A glutamine, its amide able both to give and to accept hydrogen bonds, sits in a loop beside the strands of the target, a DUF2914 domain-containing protein from Cytophagales (possibly one domain of it). The binder is an antibody Fv. All structures and binding effects here are computed, and none is measured.

Target sequence: MTFEPTSQLLAFVLPMSFRKGDLTFSRATNARDEIHISVAPDTKPRHVVSTAQLAKGIWRVVLNWSDGRLQYHDEKEISVV

Starting Fv: VH: QVQLVQSGAEVKKPGSSVKVSCKASGGTNSIKPVSWVRQAPGQGLEWMGWINTSTDRTNYAQKFQGRVIITADESSNTAYMELNSLKSEDTAVYYCAKGLDNEDGYIYDLQSFTLAIWGQGTMVTVSS VL: DIVLTQTPLSLPVSLGDQASISCRSSQSLLDSNGNTNLHWYLQKPGQSPKLLIYKVSNRFSGVPDRFSGSGSGTDFTLKISRVEAEDLGVYFCSQTDVYVRITFGAGTKLELK

Backbone model:
Amino acid sequence: MTFEPTSQLLAFVLPMSFRKGDLTFSRATNARDEIHISVAPDTKPRHVVSTAQLAKGIWRVVLNWSDGRLQYHDEKEISVV
Amino acid sequence: QVQLVQSGAEVKKPGSSVKVSCKASGGTNSIKPVSWVRQAPGQGLEWMGWINTSTDRTNYAQKFQGRVIITADESSNTAYMELNSLKSEDTAVYYCAKGLDNEDGYIYDLQSFTLAIWGQGTMVTVSS
Amino acid sequence: DIVLTQTPLSLPVSLGDQASISCRSSQSLLDSNGNTNLHWYLQKPGQSPKLLIYKVSNRFSGVPDRFSGSGSGTDFTLKISRVEAEDLGVYFCSQTDVYVRITFGAGTKLELK
Repeated sequence: MTFEPTSQLLAFVLPMSFRKGDLTFSRATNARDEIHISVAPDTKPRHVVSTAQLAKGIWRVVLNWSDGRLQYHDEKEISVV
Repeated sequence: QVQLVQSGAEVKKPGSSVKVSCKASGGTNSIKPVSWVRQAPGQGLEWMGWINTSTDRTNYAQKFQGRVIITADESSNTAYMELNSLKSEDTAVYYCAKGLDNEDGYIYDLQSFTLAIWGQGTMVTVSS
Repeated sequence: DIVLTQTPLSLPVSLGDQASISCRSSQSLLDSNGNTNLHWYLQKPGQSPKLLIYKVSNRFSGVPDRFSGSGSGTDFTLKISRVEAEDLGVYFCSQTDVYVRITFGAGTKLELK
């Protein structure tokens, strides 16, 4: 996952064969403030999500996805300015 | 019934600035987010930018970057658009508009930038 | 920037006609969340624009069911099943892109023959 703060974007790459994807943003100090985004299949492996509606501060970002057999996990902390 | 009420018409000289206000009244009195859109005489609609006070974020159309400043005062439910270095092509009706309310941080989609409620418009005339 | 091309630019009709307005985008409007952020507005003479349809096909509150939206990807259509006098004006399509930037089509003027 790559966070582009000046463009207000989060970018990530998934294999074309992925079946389910979920992206979760949570506050580093309060997990109850969660934002969930379903990731839909696309003709391109690169996916881009806007961070423009996130409040300024530190966010924990979790990408969970599945190819139908296994589940995969990626995690990043971002600083929204 | 939420309403957006804008400040009155203005006549400006080239090189000056204008600041248009947009007050939300009735209903929830919320300004999260608020967009500014202009329409030159006989022309289409042109988005200028938005402010989202629930996130303290602004976004400006590239054409206006460096000339437009969008601000808000939550205590008065008022948003402002300031356009600097005015030229004659800035003559237009300036609208504020807001989307559907869903800004508590648990729902993420772009529906709040669907312009559901519009102000009455403010005519700004730039002439020498 | 995403360009929205509306056709026709002028649409003369008689009252009671069906009307159809096209909006074509320079790139797909499907976002990573599976939503398509394509909207339709009507601006009557001397008035502010008003929202008609959001996210392709959803009628805004108070919009008559004679208005319908359809489309996907890059091609979108607004239909009016039976044009009434109150439907006359300029119709704009609009989109919100991944950068949360908004663009509009040039407009389609629905007018009496």

H: and L: mark the binder's heavy and light chains, and unprefixed residues belong to the target. Numbering runs sequentially along each chain rather than following an antibody scheme. Each mutant is made from, and compared with, the baseline, meaning the best design so far. At first that is the starting Fv, which has no reliably modelled position on the target.

## Mutant 1

Q: Would H:p.Arg57Trp/H:p.Gly105Arg be preferred over the baseline for engaging the target?

A: No, the baseline is predicted to bind better. CDR-H2 trades a positive charge for a bulky ring, while CDR-H3 gains a charge in place of a flexible glycine. Neither design docks convincingly, so contacts cannot explain the decline.

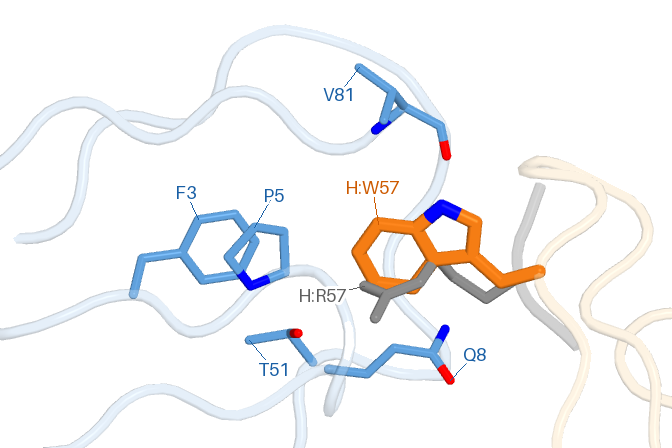
H:p.Arg57Trp near target Gln8, Thr51 and Val81, with the old side chain gray, the new one orange and target residues blue. The close-ups each come from a single predicted structure, whose polar contacts are dashed; a bond that most other predictions lack is treated as absent in the text.

## Mutant 2

Q: Does H:p.Glu103Ser gain or lose affinity for the target?

A: Neither; predicted affinity is about the same. A small hydroxyl replaces a negative charge in CDR-H3, the placement stays uncertain, and the baseline is kept.

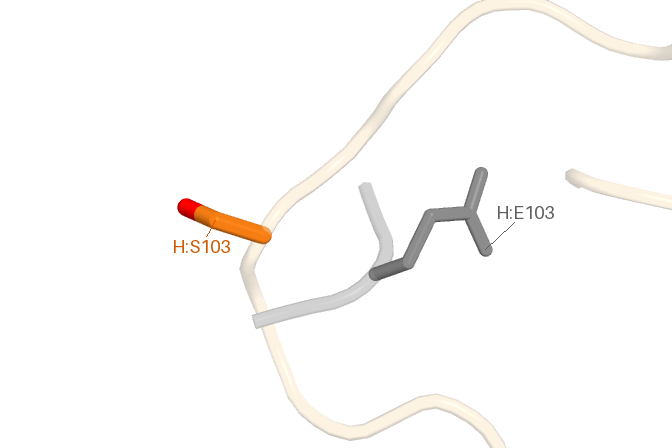
H:p.Glu103Ser, with no target residue near enough to draw.

## Mutant 3

Q: Would dropping H:p.Tyr108Phe/L:p.Ser32Arg from the panel mean missing a better binder?

A: No, predicted binding declines. A CDR-H3 ring loses its hydroxyl, and a small CDR-L1 side chain becomes long and charged. Without a dependable pose, the cause remains open.

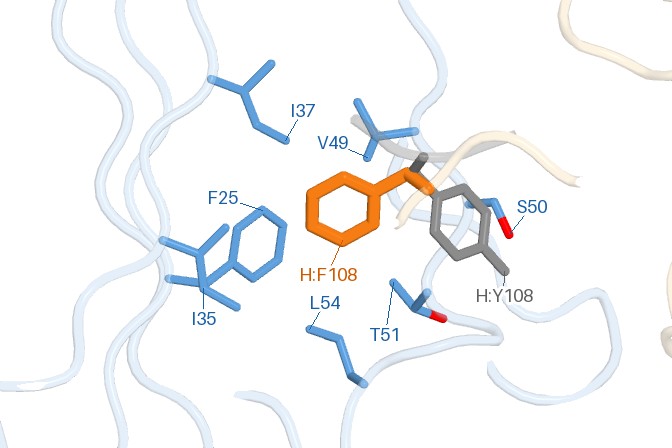
H:p.Tyr108Phe near target Ile35, Ile37, Val49 and Leu54.

## Mutant 4

Q: Is H:p.Thr58Pro/H:p.Glu103Pro/L:p.Tyr99Leu preferable to the baseline?

A: No, the baseline is expected to bind better. Prolines restrict the backbone of CDR-H2 and CDR-H3, and CDR-L3 loses an aromatic ring. Any of these could matter, but the docking is too uncertain to tell.

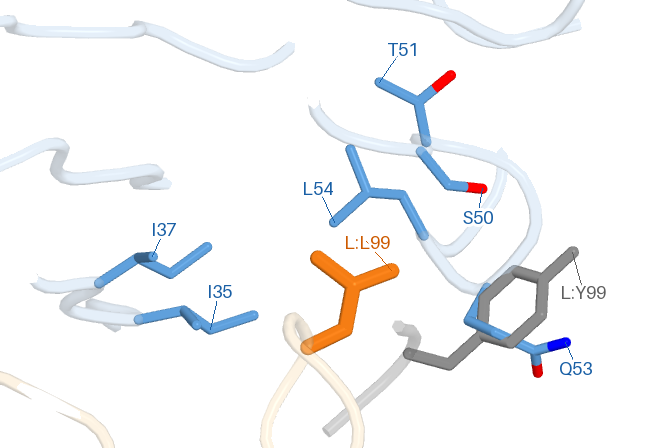
L:p.Tyr99Leu near target Ile35, Ile37, Gln53 and Leu54.

## Mutant 5

Q: Which way does affinity move with H:p.Thr55Trp/H:p.Asp56Glu/L:p.Tyr99Leu?

A: It is predicted to fall. Neighbouring CDR-H2 side chains grow, and again no trustworthy pose emerges. Both mutants carrying L:Leu99 fare worse, but neither tests it alone.

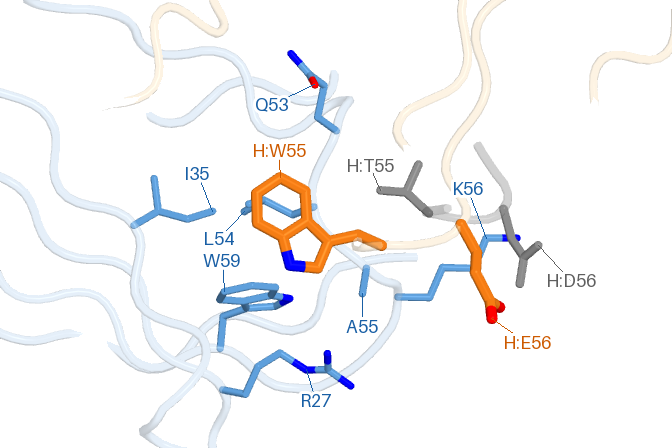
H:p.Thr55Trp and H:p.Asp56Glu near target Gln53, Leu54, Ala55 and Lys56.

## Mutant 6

Q: Would leaving out H:p.Ser54Gly/H:p.Ser112Asp mean missing a better binder?

A: Yes, it is predicted to bind far better, and it becomes the baseline. The Fv now has a credible pose, yet neither new residue makes a consistent target contact. Glycine may let CDR-H2 turn more easily, or aspartate may favor a useful shape of CDR-H3. These are inferences, and the credit belongs to the pair.

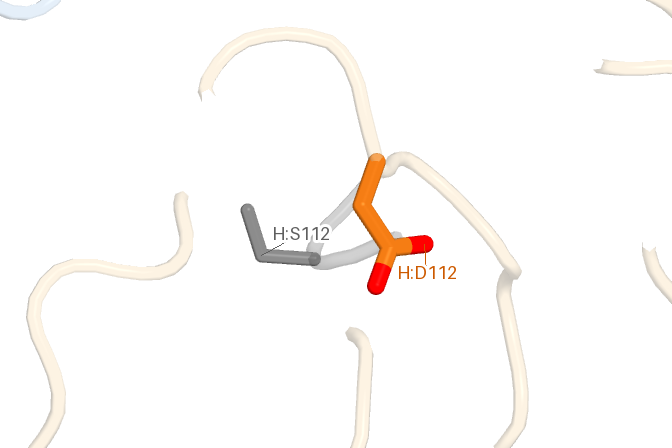
H:p.Ser112Asp, with no target residue within drawing range.

## Mutant 7

Q: Would H:p.Ile107Asn be favored over the baseline?

A: Yes, modelled binding improves, and the replacement is carried forward. In CDR-H3, H:Ile107 only grazes target His36, while asparagine brushes both His36 and Ser38. A polar amide plausibly suits these polar neighbours better than a hydrocarbon with little to pack against, although no hydrogen bond appears.

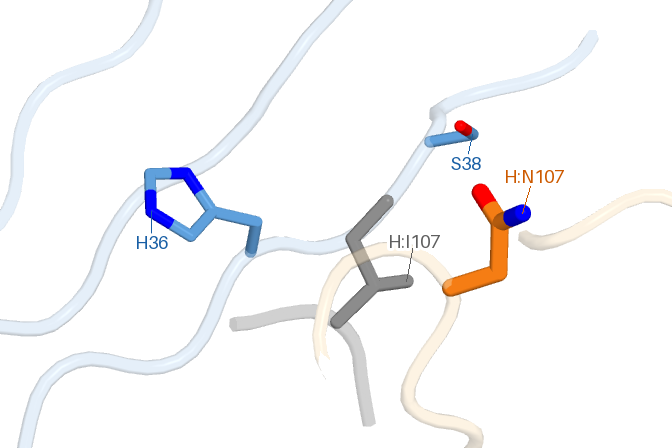
H:p.Ile107Asn beside target His36 and Ser38.

## Mutant 8

Q: Does H:p.Pro33Arg/L:p.Val98Ile gain or lose affinity?

A: Neither; computed affinity hardly moves, so the baseline stays. In CDR-H1, H:Pro33 just reaches target Gln53, whereas arginine hydrogen-bonds to it. The H:Asp112 backbone also bonds to Gln53, but H:Phe113 stops packing against it. In CDR-L3, L:Val98 rests against Leu9 and Val48, while isoleucine only skims them and Ser50. The polar gains and packing losses may cancel.

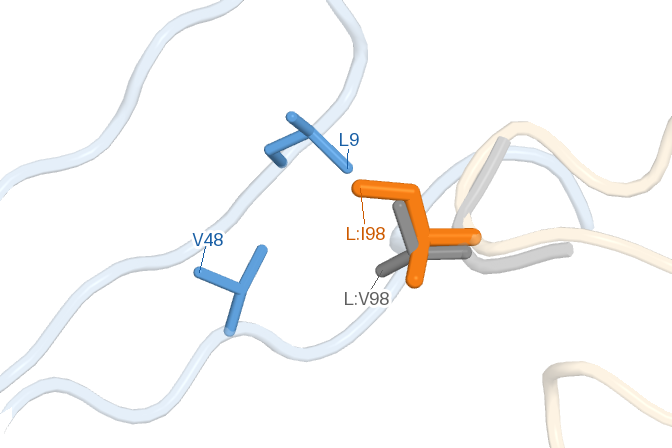
L:p.Val98Ile beside target Leu9 and Val48.

## Mutant 9

Q: If H:p.Pro33Arg/H:p.Tyr106Phe left the panel, would a better binder go with it?

A: No, predicted binding drops sharply, and the pose becomes unreliable. In the baseline, H:Pro33 lightly meets Gln53, and H:Tyr106 of CDR-H3 packs against His36. Since H:Arg33 is tolerated in mutant 8, suspicion falls on the lost tyrosine hydroxyl, though it has no identified target bond and is not tested separately.

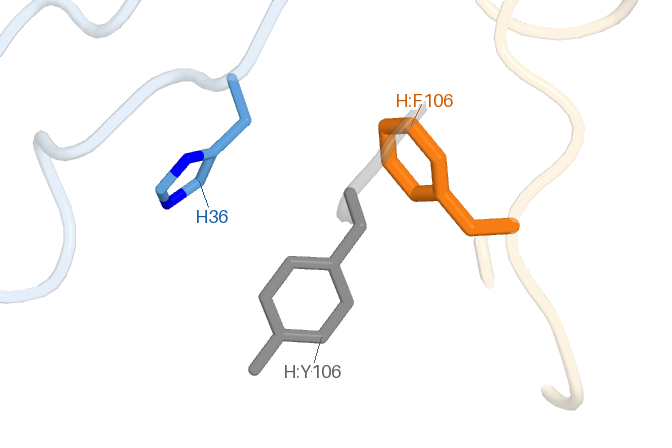
H:p.Tyr106Phe beside target His36, with the mutant overlaid on the earlier pose.

## Mutant 10

Q: Would H:p.Thr55Ile/H:p.Arg57Lys/L:p.Val98Tyr engage the target better than the baseline?

A: No, it is predicted to bind far worse and has no convincing placement. In the baseline, H:Thr55 hydrogen-bonds to the Gln53 backbone and packs along Gln53, Leu54 and Ala55. H:Arg57 bonds to Gln8 and the Leu54 backbone, and lies against Gln53 and Lys56.

Isoleucine lacks threonine's hydroxyl, and lysine cannot spread its hydrogen bonds as widely as arginine. Tyrosine may also crowd Leu9 and Val48, where L:Val98 fits. Each is a plausible cause, but their effects cannot be separated.

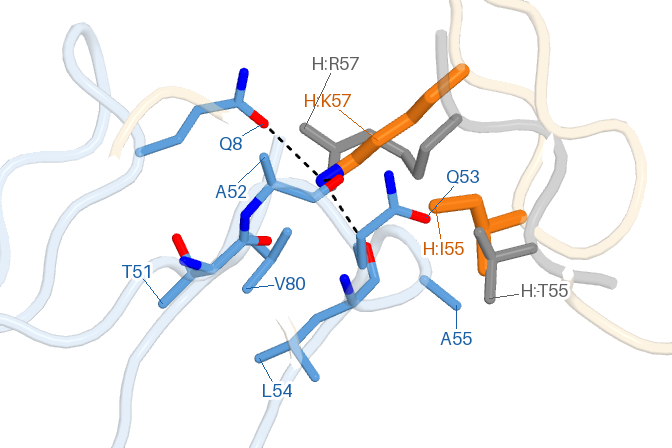
H:p.Arg57Lys and H:p.Thr55Ile near target Gln8, Gln53, Leu54 and Ala55.

## Mutant 11

Q: Is affinity gained or lost with H:p.Pro33Arg/H:p.Gly99Ala?

A: It is predicted to rise, and both replacements enter the baseline. Arginine again turns proline's glancing contact with Gln53 into a hydrogen bond. Elsewhere, the H:Asp112 backbone bonds to Gln53, H:Arg57 bonds to the Thr51 backbone, and L:Asn33 packs against Ile37.

Neither glycine nor alanine at H:99 steadily touches the target, so any help from alanine is probably indirect, perhaps by stiffening the base of CDR-H3. H:Arg33 has now appeared with three different outcomes, so it does not guarantee a gain.

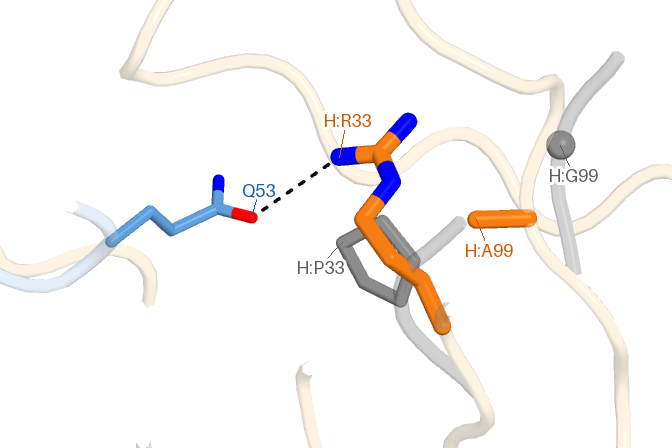
H:p.Pro33Arg and H:p.Gly99Ala with target Gln53.

## Mutant 12

Q: Would discarding H:p.Trp50Phe/H:p.Leu110Gln cost the panel a better binder?

A: No, expected binding is far weaker, and the model no longer settles on a pose. In the baseline, H:Trp50 of CDR-H2 lies against Ala52 and Gln53. H:Leu110 of CDR-H3 packs against Ile35, Ile37 and Leu54 while its backbone bonds to Gln53. Phenylalanine offers a smaller face, and glutamine brings a polar amide to a hydrophobic patch. Either could undermine the fit.

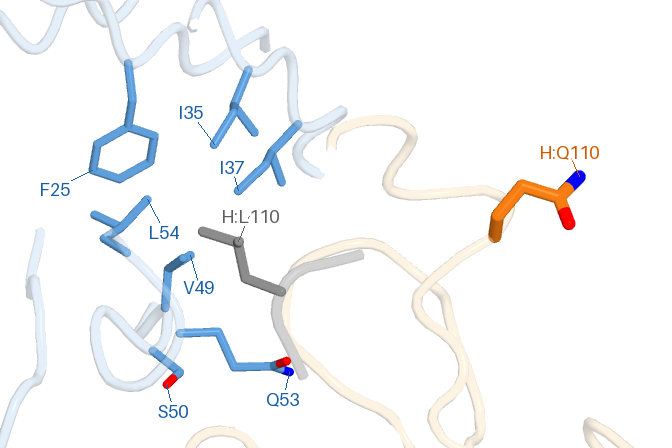
H:p.Leu110Gln near target Ile35, Ile37, Gln53 and Leu54, overlaid on the earlier pose.

## Mutant 13

Q: Would L:p.Val98Ile on its own be preferred over the baseline?

A: No; neither is predicted to bind better, and valine stays. Isoleucine keeps the packing against Leu9 and Val48 and extends it to Val49. This hydrophobic spot apparently has room for the extra carbon but does not reward it.

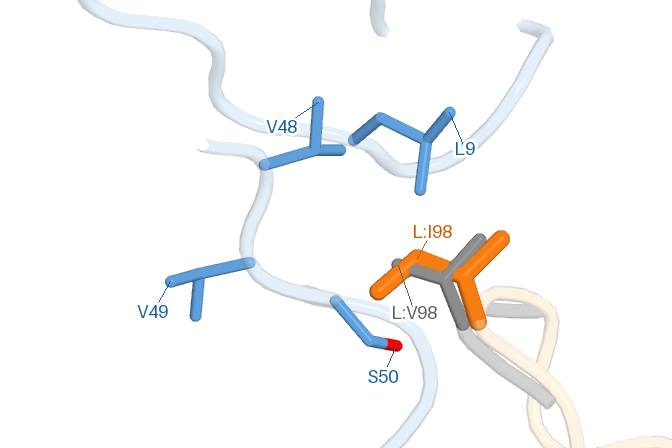
L:p.Val98Ile beside target Leu9, Val48, Val49 and Ser50.

## Mutant 14

Q: Does H:p.Arg33Glu gain or lose affinity?

A: It loses a great deal of predicted affinity. Arginine's hydrogen bond to Gln53 gives way to a faint touch from glutamate. The H:Asp112 backbone bond to Gln53 also goes, and H:Arg57 shifts from the Thr51 backbone to that of Ala52.

Glutamate is shorter and cannot donate a hydrogen bond. Proline makes no such bond either, yet earlier baselines carry it, so the negative charge may add a penalty of its own, perhaps by repelling the binder's acidic CDR-H3.

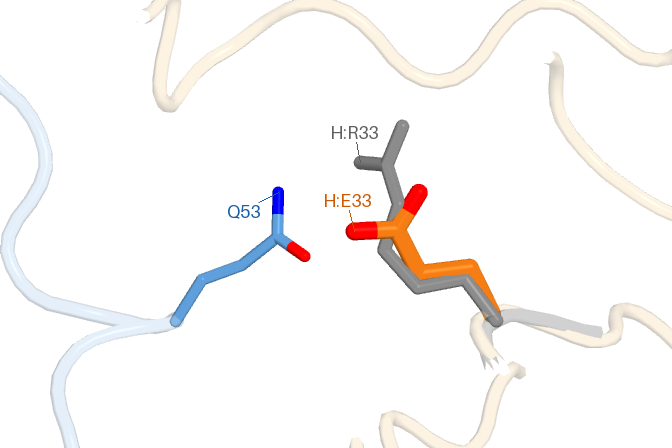
H:p.Arg33Glu beside target Gln53.

## Mutant 15

Q: Would dropping H:p.Asn102Asp/L:p.Asp31Gln/L:p.Asn33Asp mean missing a better binder?

A: Yes, it is computed to bind better, and all three replacements are carried forward. H:102 in CDR-H3 and L:31 in CDR-L1 have no lasting target contact before or after. L:Asn33 packs against Ile37 and bonds to the Ser38 backbone, whereas aspartate only brushes Ile37, Ser38 and Ala40.

CDR-H3 contacts shift as well. H:Gln111 gains packing with Ile37 and Val49, H:Leu110 trades Ile37 and Leu54 for Gln53, and H:Tyr108 leaves Ile35. The rearranged charges may reseat the loops, but these mixed changes do not clearly explain the gain.

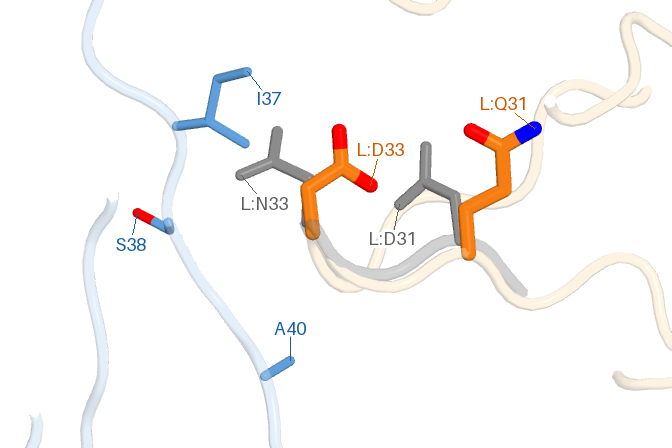
L:p.Asn33Asp and L:p.Asp31Gln near target Ile37, Ser38 and Ala40.

## Mutant 16

Q: Would H:p.Leu110Val/H:p.Phe113Tyr be chosen over the baseline?

A: No, the baseline is predicted to bind far better, and the mutant cannot be placed with confidence. H:Leu110 packs against Gln53 and bonds to it through the backbone, while H:Phe113 makes only marginal contact with it. Shorter, beta-branched valine could disturb that geometry, or tyrosine's hydroxyl could fit poorly. Both mutants that replace H:Leu110 fare far worse, though each carries a second change.

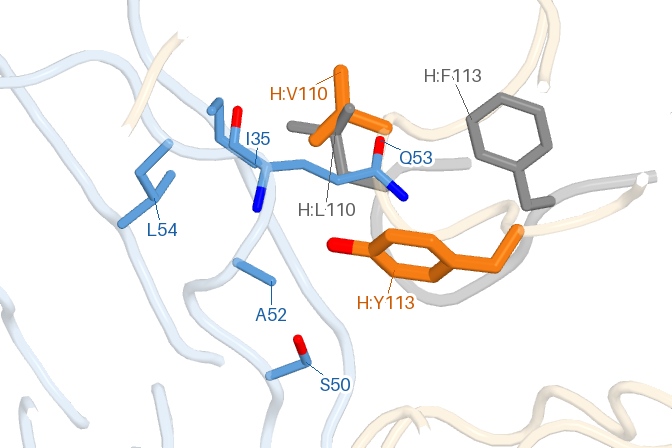
H:p.Leu110Val and H:p.Phe113Tyr near target Ile35, Ala52, Gln53 and Leu54.

## Mutant 17

Q: What happens to affinity with H:p.Asp109Tyr/H:p.Asp112Leu/L:p.Asp33Asn?

A: It is predicted to fall steeply, and no dependable pose remains. In the baseline, H:Asp109 grazes Gln53, the H:Asp112 backbone bonds to it, and L:Asp33 skims Ile37, Ser38 and Ala40. Earlier baselines dock with L:Asn33, so the CDR-H3 replacements are the likelier cause. Exchanging small acids for larger, more hydrophobic side chains may reshape the loop that presents its backbone to Gln53.

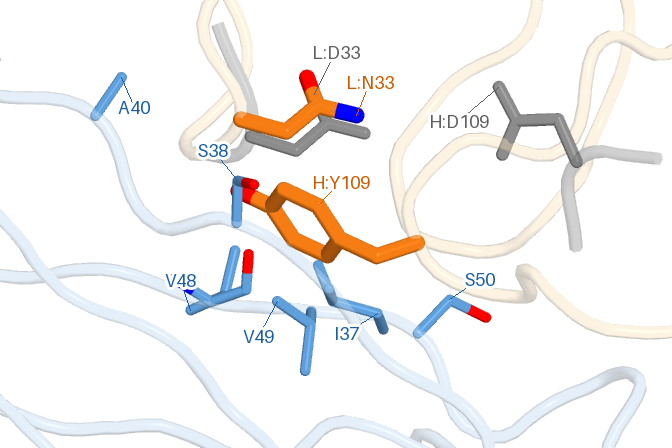
H:p.Asp109Tyr and L:p.Asp33Asn near target Ile37, Ser38, Ala40 and Val49, overlaid on the earlier pose.

## The resulting design

Mutant 15 is the best overall, with a confidently modelled interface and far better predicted binding than the start. It carries H:p.Pro33Arg/H:p.Ser54Gly/H:p.Gly99Ala/H:p.Asn102Asp/H:p.Ile107Asn/H:p.Ser112Asp/L:p.Asp31Gln/L:p.Asn33Asp.

Final Fv: VH: QVQLVQSGAEVKKPGSSVKVSCKASGGTNSIKRVSWVRQAPGQGLEWMGWINTGTDRTNYAQKFQGRVIITADESSNTAYMELNSLKSEDTAVYYCAKALDDEDGYNYDLQDFTLAIWGQGTMVTVSS VL: DIVLTQTPLSLPVSLGDQASISCRSSQSLLQSDGNTNLHWYLQKPGQSPKLLIYKVSNRFSGVPDRFSGSGSGTDFTLKISRVEAEDLGVYFCSQTDVYVRITFGAGTKLELK

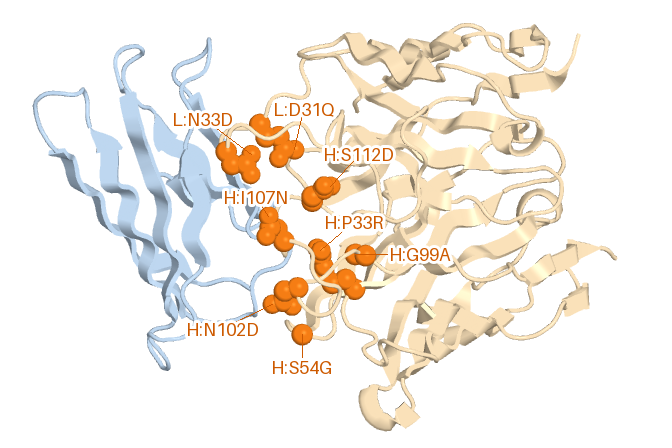
The final complex, with the target pale blue, the binder pale orange and side chains that differ from the start as orange spheres.

## What the target wants

The predictions favor a binder that surrounds Gln53 with hydrogen-bonding partners: the side chains of H:Arg33 and H:Asn52, and the backbone of H:Leu110 and H:Asp112. The broad ring of H:Trp50 and the aliphatic side chain of H:Leu110 supply packing. Along the same target loop, the models favor a small hydroxyl-bearing residue at H:55 for the Gln53 backbone, and arginine at H:57 to span Gln8 and the backbone of Thr51 and Leu54.

On the strands, H:Gln111 lies against Ile37, Val49 and Ser50 and bonds to the Ser50 backbone. The small, polar L:Ser32 bonds to His47 and the backbone of Val48 and neighbouring loop residue Ala40. L:Tyr99 covers Leu9, and either valine or isoleucine at L:98 suits Leu9 and Val48. Near His36, asparagine is favored over isoleucine at H:107. Loop shape probably matters too, since the large predicted gain comes from H:Gly54 and H:Asp112 before either steadily touches the target.

The clearest thing to avoid is glutamate at H:33. With less certainty, because the replacements come in groups, the predictions also disfavor shrinking H:Trp50, altering H:Thr55, H:Arg57 or H:Leu110, removing the H:Tyr106 hydroxyl, and putting bulky side chains at L:98, H:109 or H:112.